# Reading a minibinder's interface with a WYL domain-containing protein

The target, a WYL domain-containing protein from Martelella: MTTFFQTMRLLWIDAAVQSEQALLRRADICQTFDISISQAALDLRQFQTAFPGRLEYDRSAKGYRAAAQSMPSFPECEPATIRTSTASIAIAKKRLDRAKGGAA

The starting design, a 76-residue minibinder: DDEEDEEFAEEIKKMAKQIFKLITRFIRRMIEAAIKYDDKESDEDKRKILKRTIKIPMKEFKEFMRFMKELEKEDD

This is the structural model for those sequences.
């Protein structure tokens, strides 16, 4: 039941945890995609359902890290490129949606 | 301003095409990872799950095409 834009956010999450010592918080997802904390929590739950064992929650840092020995879905792609592209597409979608609402 | 908006839209179109290709593969990888992690499923059940995954890309494709069409409308 995942839409293109929901799947795009999951792809961003996969890329976001790829860098060394990366810590992913729900707030990072909210800030990037301008979505609620509840939606960011659902995105993380959906990601963990799709990729069991890929994320670990760090209670001390209050965020998610890539689990030891986990591998990214696209090791041939630069994580920064995926993160930037998905975030930019989300911004464009928001602008298009706002323009449609304003025009109506 | 208008030239910057036009360049932004063109760059987004390129990014969206690239990301859509990854999305299709990403959905497949999600199903493959879930099947591998849950080793209780029979081969027939795994095959049924894969068939549902193939159908999911069509819905994603329709949403992608709608987004691309909206981008062109903004350019005009």
């Amino acid at each position: 039941m995942t839409t293109f834009f929901q799947t795009m956010r999951l792809l961003w999450i996969d890329a976001a945890v790829q860098s060394e010592q990366a810590l992913l918080r729900r707030a990072d997802i909210c800030q990037t995609f301008d979505i609620s904390i509840s939606q960011a929590a659902l995105d993380l739950r959906q990601f963990q359902t799709a990729f069991p064992g890929r994320l670990e929650y760090d209670r001390s840092a209050k965020g998610y890290r890539a689990a030891a020995q986990s591998m990214p879905s696209f090791p041939e792609c630069e994580p920064a490129t995926i993160r930037t592209s998905t975030a930019s597409i989300a911004i464009a979608k928001k602008r298009l949606d706002r323009a449609k609402g304003g025009a109506a | 301003d208008d030239e910057e908006d036009e360049e932004f839209a063109e760059e987004i179109k390129k990014m969206a095409k690239q990301i859509f290709k990854l999305i299709t593969r990403f959905i497949r990888r999600m199903i493959e990872a879930a099947i591998k992690y849950d080793d209780k499923e029979s081969d027939e059940d795994k095959r049924k799950i894969l068939k549902r995954t193939i159908k999911i890309p069509m819905k994603e494709f329709k949403e992608f095409m709608r987004f691309m069409k909206e981008l062109e409308k903004e350019d005009d």

The site is largely helical and hydrophobic. Binder helix 1 lies across target M8, L11 and the stretch from I82 to R95, and reaches loops carrying target F51 and F74. Binder helix 2 meets the target's N-terminal region and its L96.

All structures here are computed, and each effect on binding is a prediction from the modelled interface, not a measurement.

## The middle of helix 1 and its surroundings

Binder I19 sits against target M8, L11, S85, T86 and I89. How does I19L compare with the starting design, our current lead?

Result: It probably underperforms. Leucine loses target L11 and S85. Since the two side chains are the same size, the difference likely lies in where they branch.

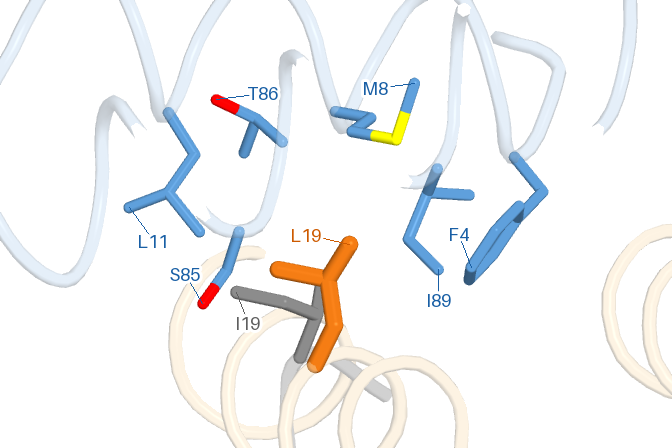
I19L near target M8, L11 and I89, with the old side chain gray, the new one orange and target residues blue. In every panel, a dashed line is a polar contact in that particular model; only those that persist from model to model count as bonds in the text.

Binder F20 touches target F4, while F67 on helix 2 covers target F5, I89, A92, K93 and L96. What happens to binding with F20M and F67S together?

Result: It likely falls sharply, and the mutant cannot be placed reliably on the target. Lost hydrophobic packing is a plausible cause, but neither change is tested alone.

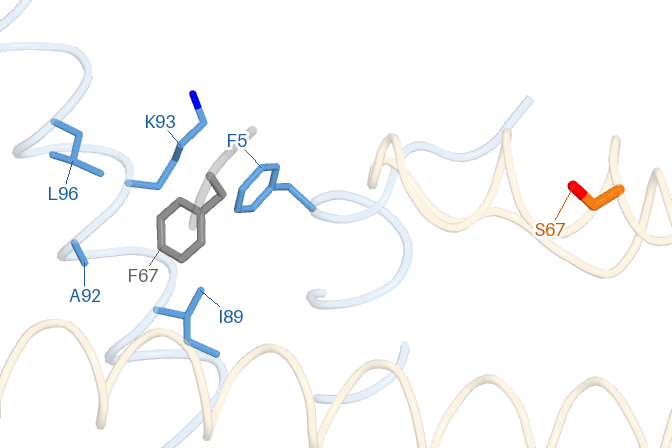
F67S laid onto the earlier design's pose, near target F5, I89 and L96.

Binder L22 nestles among target L11, F74, C77 and I82. Is L22W harmful or helpful?

Result: Harmful, the model predicts. Tryptophan trades target C77 for T81 and S85, and binder I19 loses target L11. The large ring seems to disturb the packing nearby.

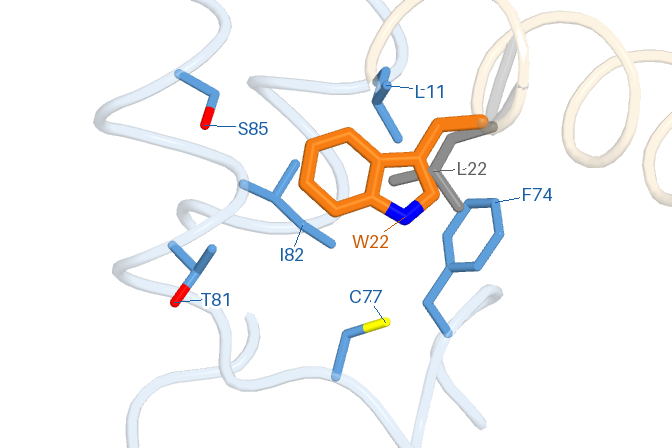
L22W among target L11, F74, C77, T81, I82 and S85.

Binder F26 spans target T7, L10, L11, D14, F51, S73 and F74, while binder A34 only grazes target A50. Should we prioritize F26I with A34F?

Result: No, predicted binding falls. Isoleucine gives up target L10, D14 and S73, and the new phenylalanine finds no lasting partner. Isoleucine's shape or the added bulk at 34 could be responsible.

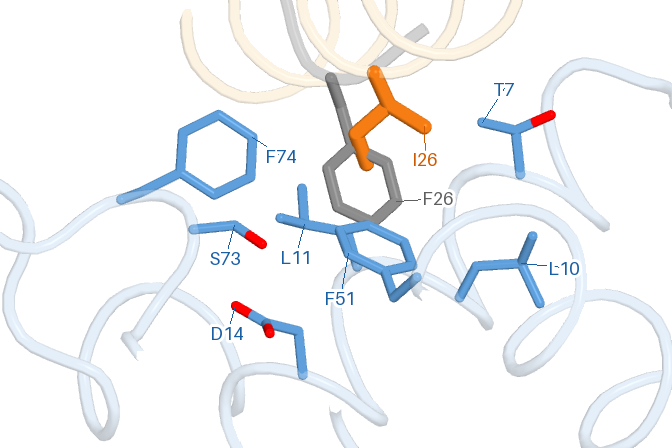
F26I near target L10, L11, F51 and F74.

Binder I12 rests on target S88 and A92. Is I12H likely to hurt the interaction?

Result: Yes, probably a great deal, and no dependable bound arrangement emerges. A polar ring may fit poorly where the helices meet over such small target side chains.

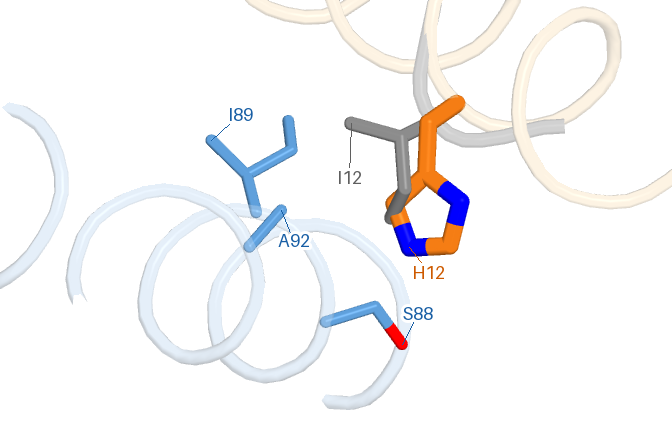
I12H beside target S88, I89 and A92.

Return to binder L22 and its target partners L11, F74, C77 and I82. How does L22H measure up against the current lead?

Result: It probably does worse. Histidine keeps only target F74, suggesting that a flat, polar ring cannot fill this greasy pocket as leucine does.

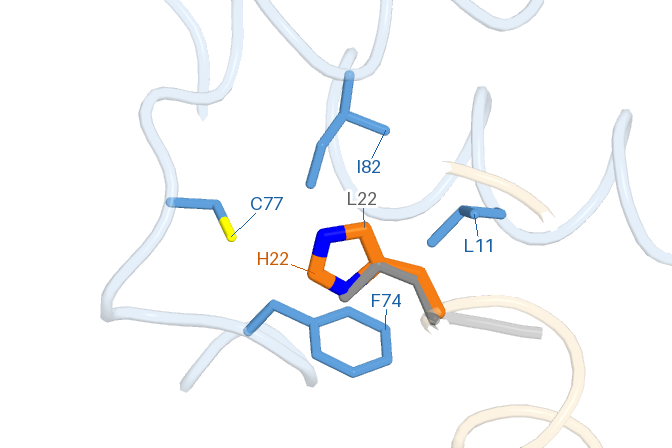
L22H among target L11, F74, C77 and I82.

## The end of helix 2 and the central patch

Binder E70 touches target L96 and forms a salt bridge with target K100, but lies near the like charge of target D97. What does E70D do to binding?

Result: It likely stays put, and the change is not kept. Aspartate retains the packing and the salt bridge while avoiding target D97, so that repulsion seems to cost little.

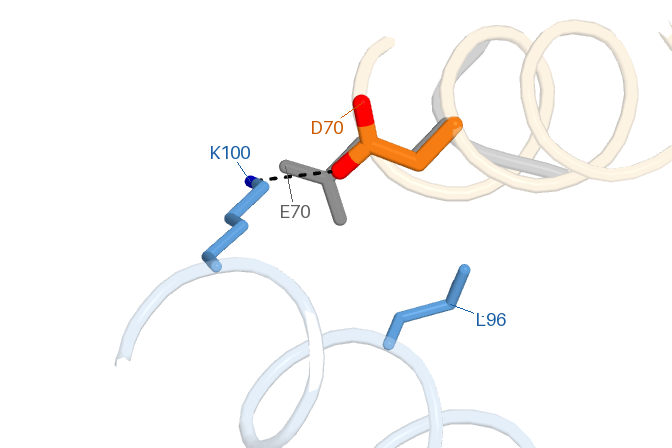
E70D with target L96 and K100.

Consider binder I19 again, set against target M8, L11, S85, T86 and I89. Does I19N help or harm the complex?

Result: It is predicted to do severe harm, leaving no trustworthy pose. Burying an amide without suitable hydrogen-bond partners is costly, which may explain the drop.

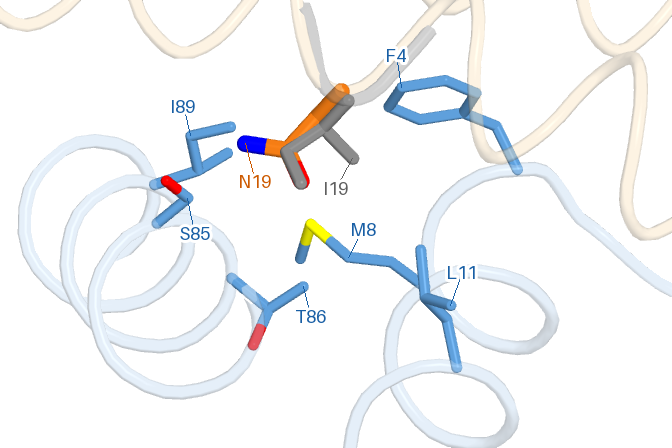
I19N near target M8, L11, T86 and I89.

Binder L71 leans on target L96. Does L71F deserve priority?

Result: Not particularly, as expected binding is about the same. Phenylalanine still meets target L96, and contacts gained and lost around target F4 and F5 may cancel out.

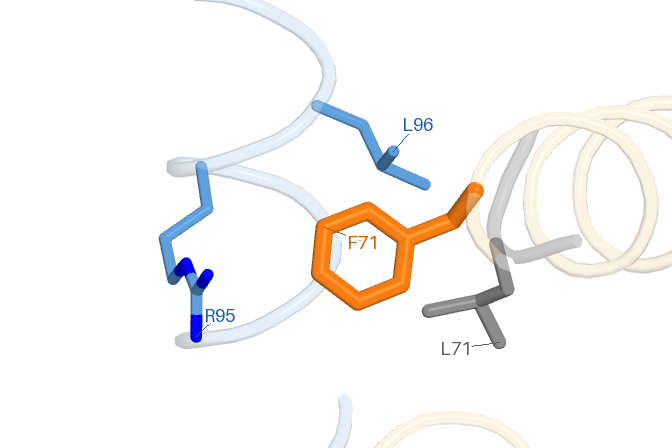
L71F near target R95 and L96, with the old binder laid onto the new pose.

The ring of binder F26 reaches target T7, L10, L11, D14, F51, S73 and F74. Would F26L weaken the interaction?

Result: No, it probably stays the same, and the starting design remains the current lead. Leucine holds target L10, L11, F51 and F74, so these hydrophobic contacts may matter more than aromaticity. The earlier isoleucine misses target L10, though A34F clouds that comparison.

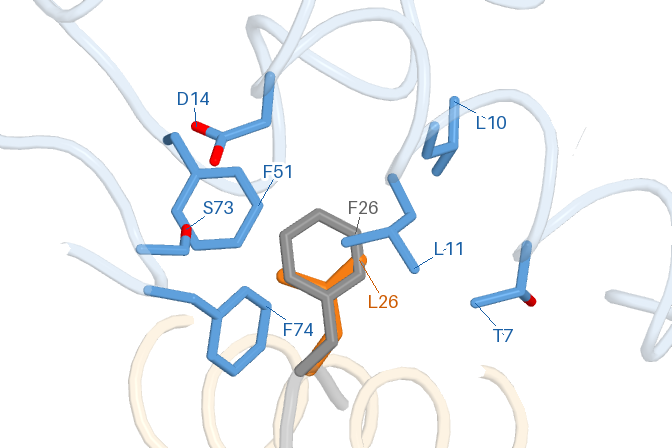
F26L near target L10, L11, F51 and F74.

## Early helix 2 and the face of helix 1

Binder P57 makes no consistent contact with the target. How does P57I fare against the current lead?

Result: It probably outperforms it, and this mutant becomes the current lead. Isoleucine has no steady partner either, although binder K59 now touches target M1. The contacts do not readily explain the gain. Proline lacks the backbone NH that helices use for hydrogen bonding, so replacing it may stabilize helix 2.

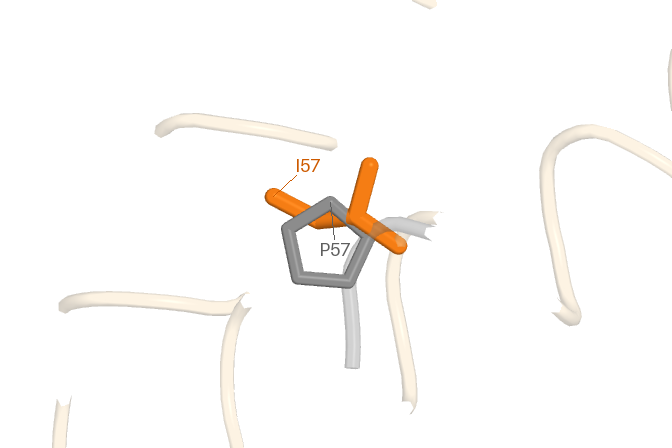
P57I, with no target residue close enough to draw.

Binder I12 lies on target S88 and A92, and binder F20 on target F4. Where does binding go when I12L and F20M are added?

Result: It likely goes far down. Leucine swaps target A92 for I89, methionine stays on target F4, and helix 2 loses hydrogen bonds to target T7 and the F4 backbone. These shifts hardly explain so large a fall. F20M is shared with an earlier steep loss, which makes it a suspect without isolating it.

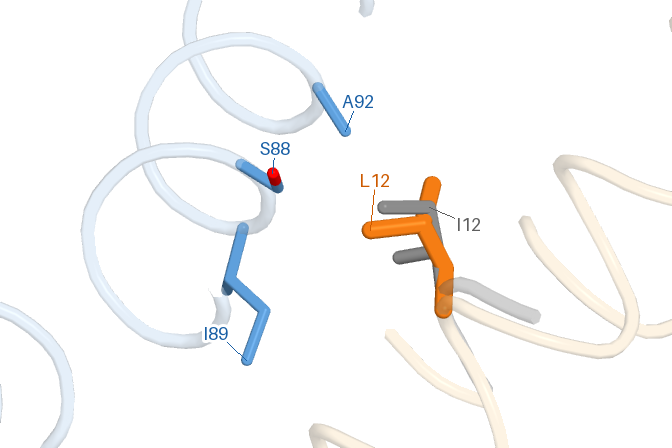
I12L beside target S88, I89 and A92.

Binder L22 still occupies the pocket of target L11, F74, C77 and I82. Is L22F a help or a hindrance?

Result: A major hindrance in the prediction, with no convincing placement of the binder. As with tryptophan and histidine, a rigid ring seems to suit this pocket poorly.

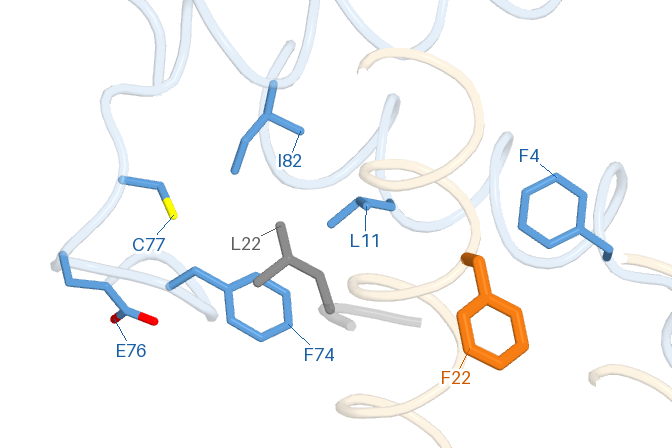
L22F laid onto the earlier design's pose, near target L11, F74, C77 and I82.

## The target's loops and the face of helix 2

In the current lead, binder A33 just brushes target A50, and binder F67 covers target F5, I89, A92, K93 and L96. Should A33N with F67L move up our list to make?

Result: Yes, predicted binding rises, and both changes join P57I in the current lead. Asparagine hydrogen-bonds to the backbone of target A50. Leucine keeps only target L96, but binder F64 now covers the patch that F67 vacates, and binder I57 reaches target T3 and F4. The gain could come from the new bond, the resettled helix 2, or both.

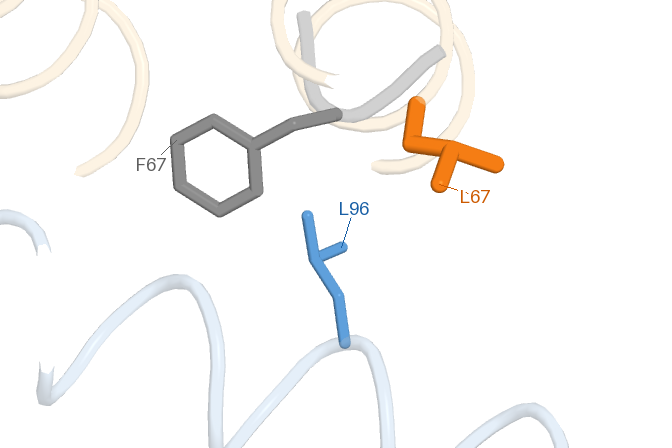
F67L beside target L96, with the old binder laid onto the new pose.

Binder F61 now touches target F4, while binder E63 has no regular partner. Are F61T and E63D together likely to hurt?

Result: Yes, likely badly, and the model finds no reliable complex. Threonine may forfeit the aromatic packing, and both new residues are relatively poor helix formers. Their effects cannot be separated.

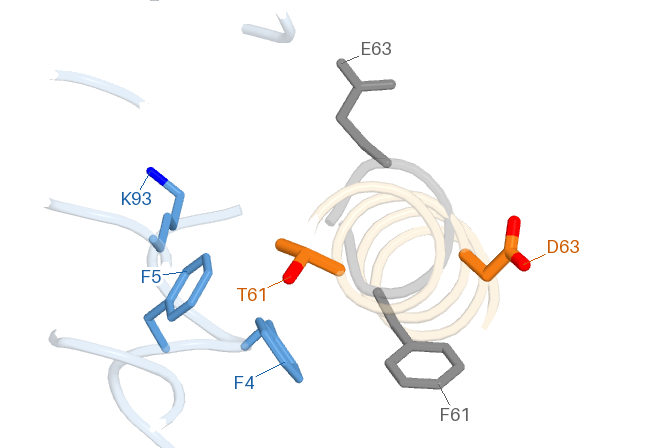
F61T and E63D near target F4, F5 and K93.

## Helix 1 between target F74 and I89

Binder A16 touches target I89, while binder R25 lies on target F74 and forms a salt bridge with target E76. How does A16V with R25V compare with the current lead?

Result: It probably falls short. The valines keep target I89 and F74 respectively, but the salt bridge is gone. That loss is a plausible cause, though extra bulk at 16 may contribute.

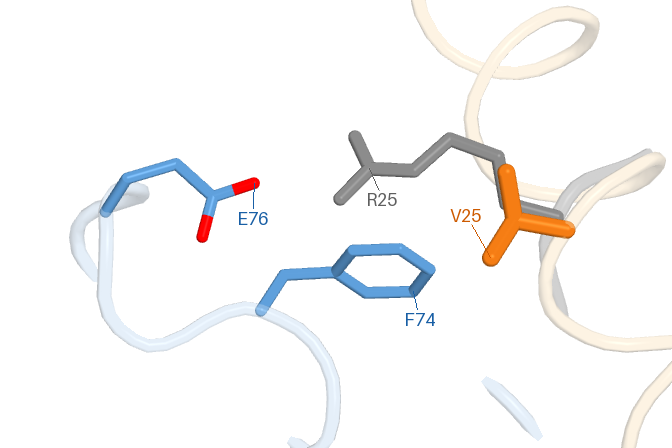
R25V with target F74 and E76.

Binder I19 meets target M8, L11, S85, T86 and I89, and binder L22 meets target L11, F74, C77 and I82. What becomes of binding when I19L and L22F are combined?

Result: It likely goes down. Both positions lose target L11, and binder M15 and A16 lose target I89, suggesting that helix 1 sits less snugly.

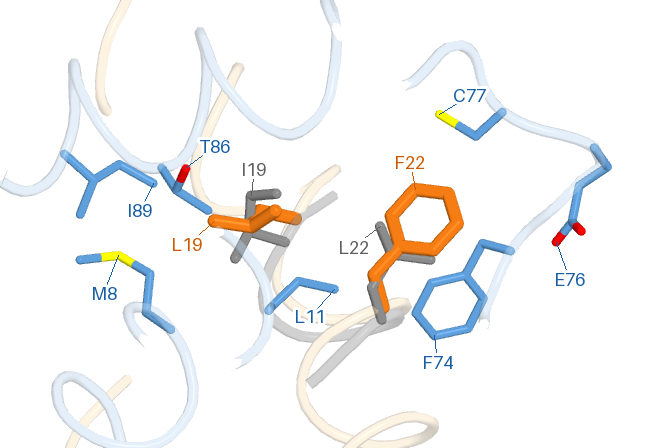
I19L and L22F near target M8, L11, F74, C77 and I89.

## The whole interface

The best design carries A33N, P57I and F67L. Its interface is modelled with confidence, and it is predicted to bind far better than the start.

Its sequence: DDEEDEEFAEEIKKMAKQIFKLITRFIRRMIENAIKYDDKESDEDKRKILKRTIKIIMKEFKEFMRLMKELEKEDD

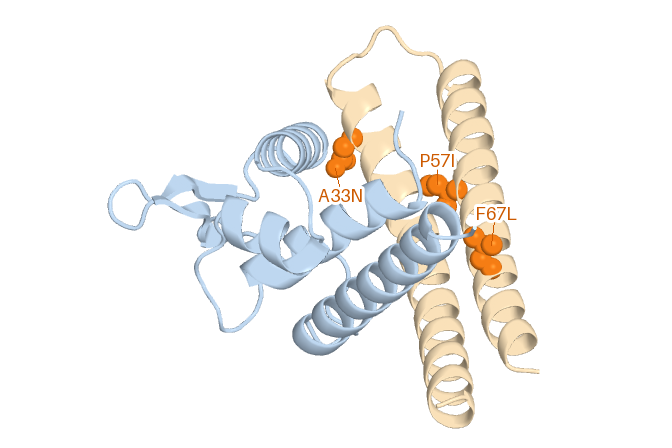
The final complex, with the target pale blue, the binder pale orange and the side chains changed by A33N, P57I and F67L as orange spheres.

So what does this target want? On binder helix 1, the predictions favor closely fitted aliphatic side chains: isoleucine at 12 over target S88 and A92, isoleucine at 19 between target L11 and I89, and leucine at 22 against target F74, C77 and I82. Binder position 26 accepts phenylalanine or leucine. Paired changes give less direct support for phenylalanine at 20, arginine at 25 opposite target E76, and a hydrogen-bond donor at 33.

On binder helix 2, they favor isoleucine over proline at 57 and appear to favor hydrophobic cover for target F4, F5 and L96, supplied here by binder F61, F64 and L67. Binder positions 70 and 71 tolerate the conservative changes tried.

The predictions argue against histidine at binder position 12, asparagine or even leucine at 19, and rings at 22. With less certainty, they also discourage methionine at 20 and small polar residues at 61 or 67.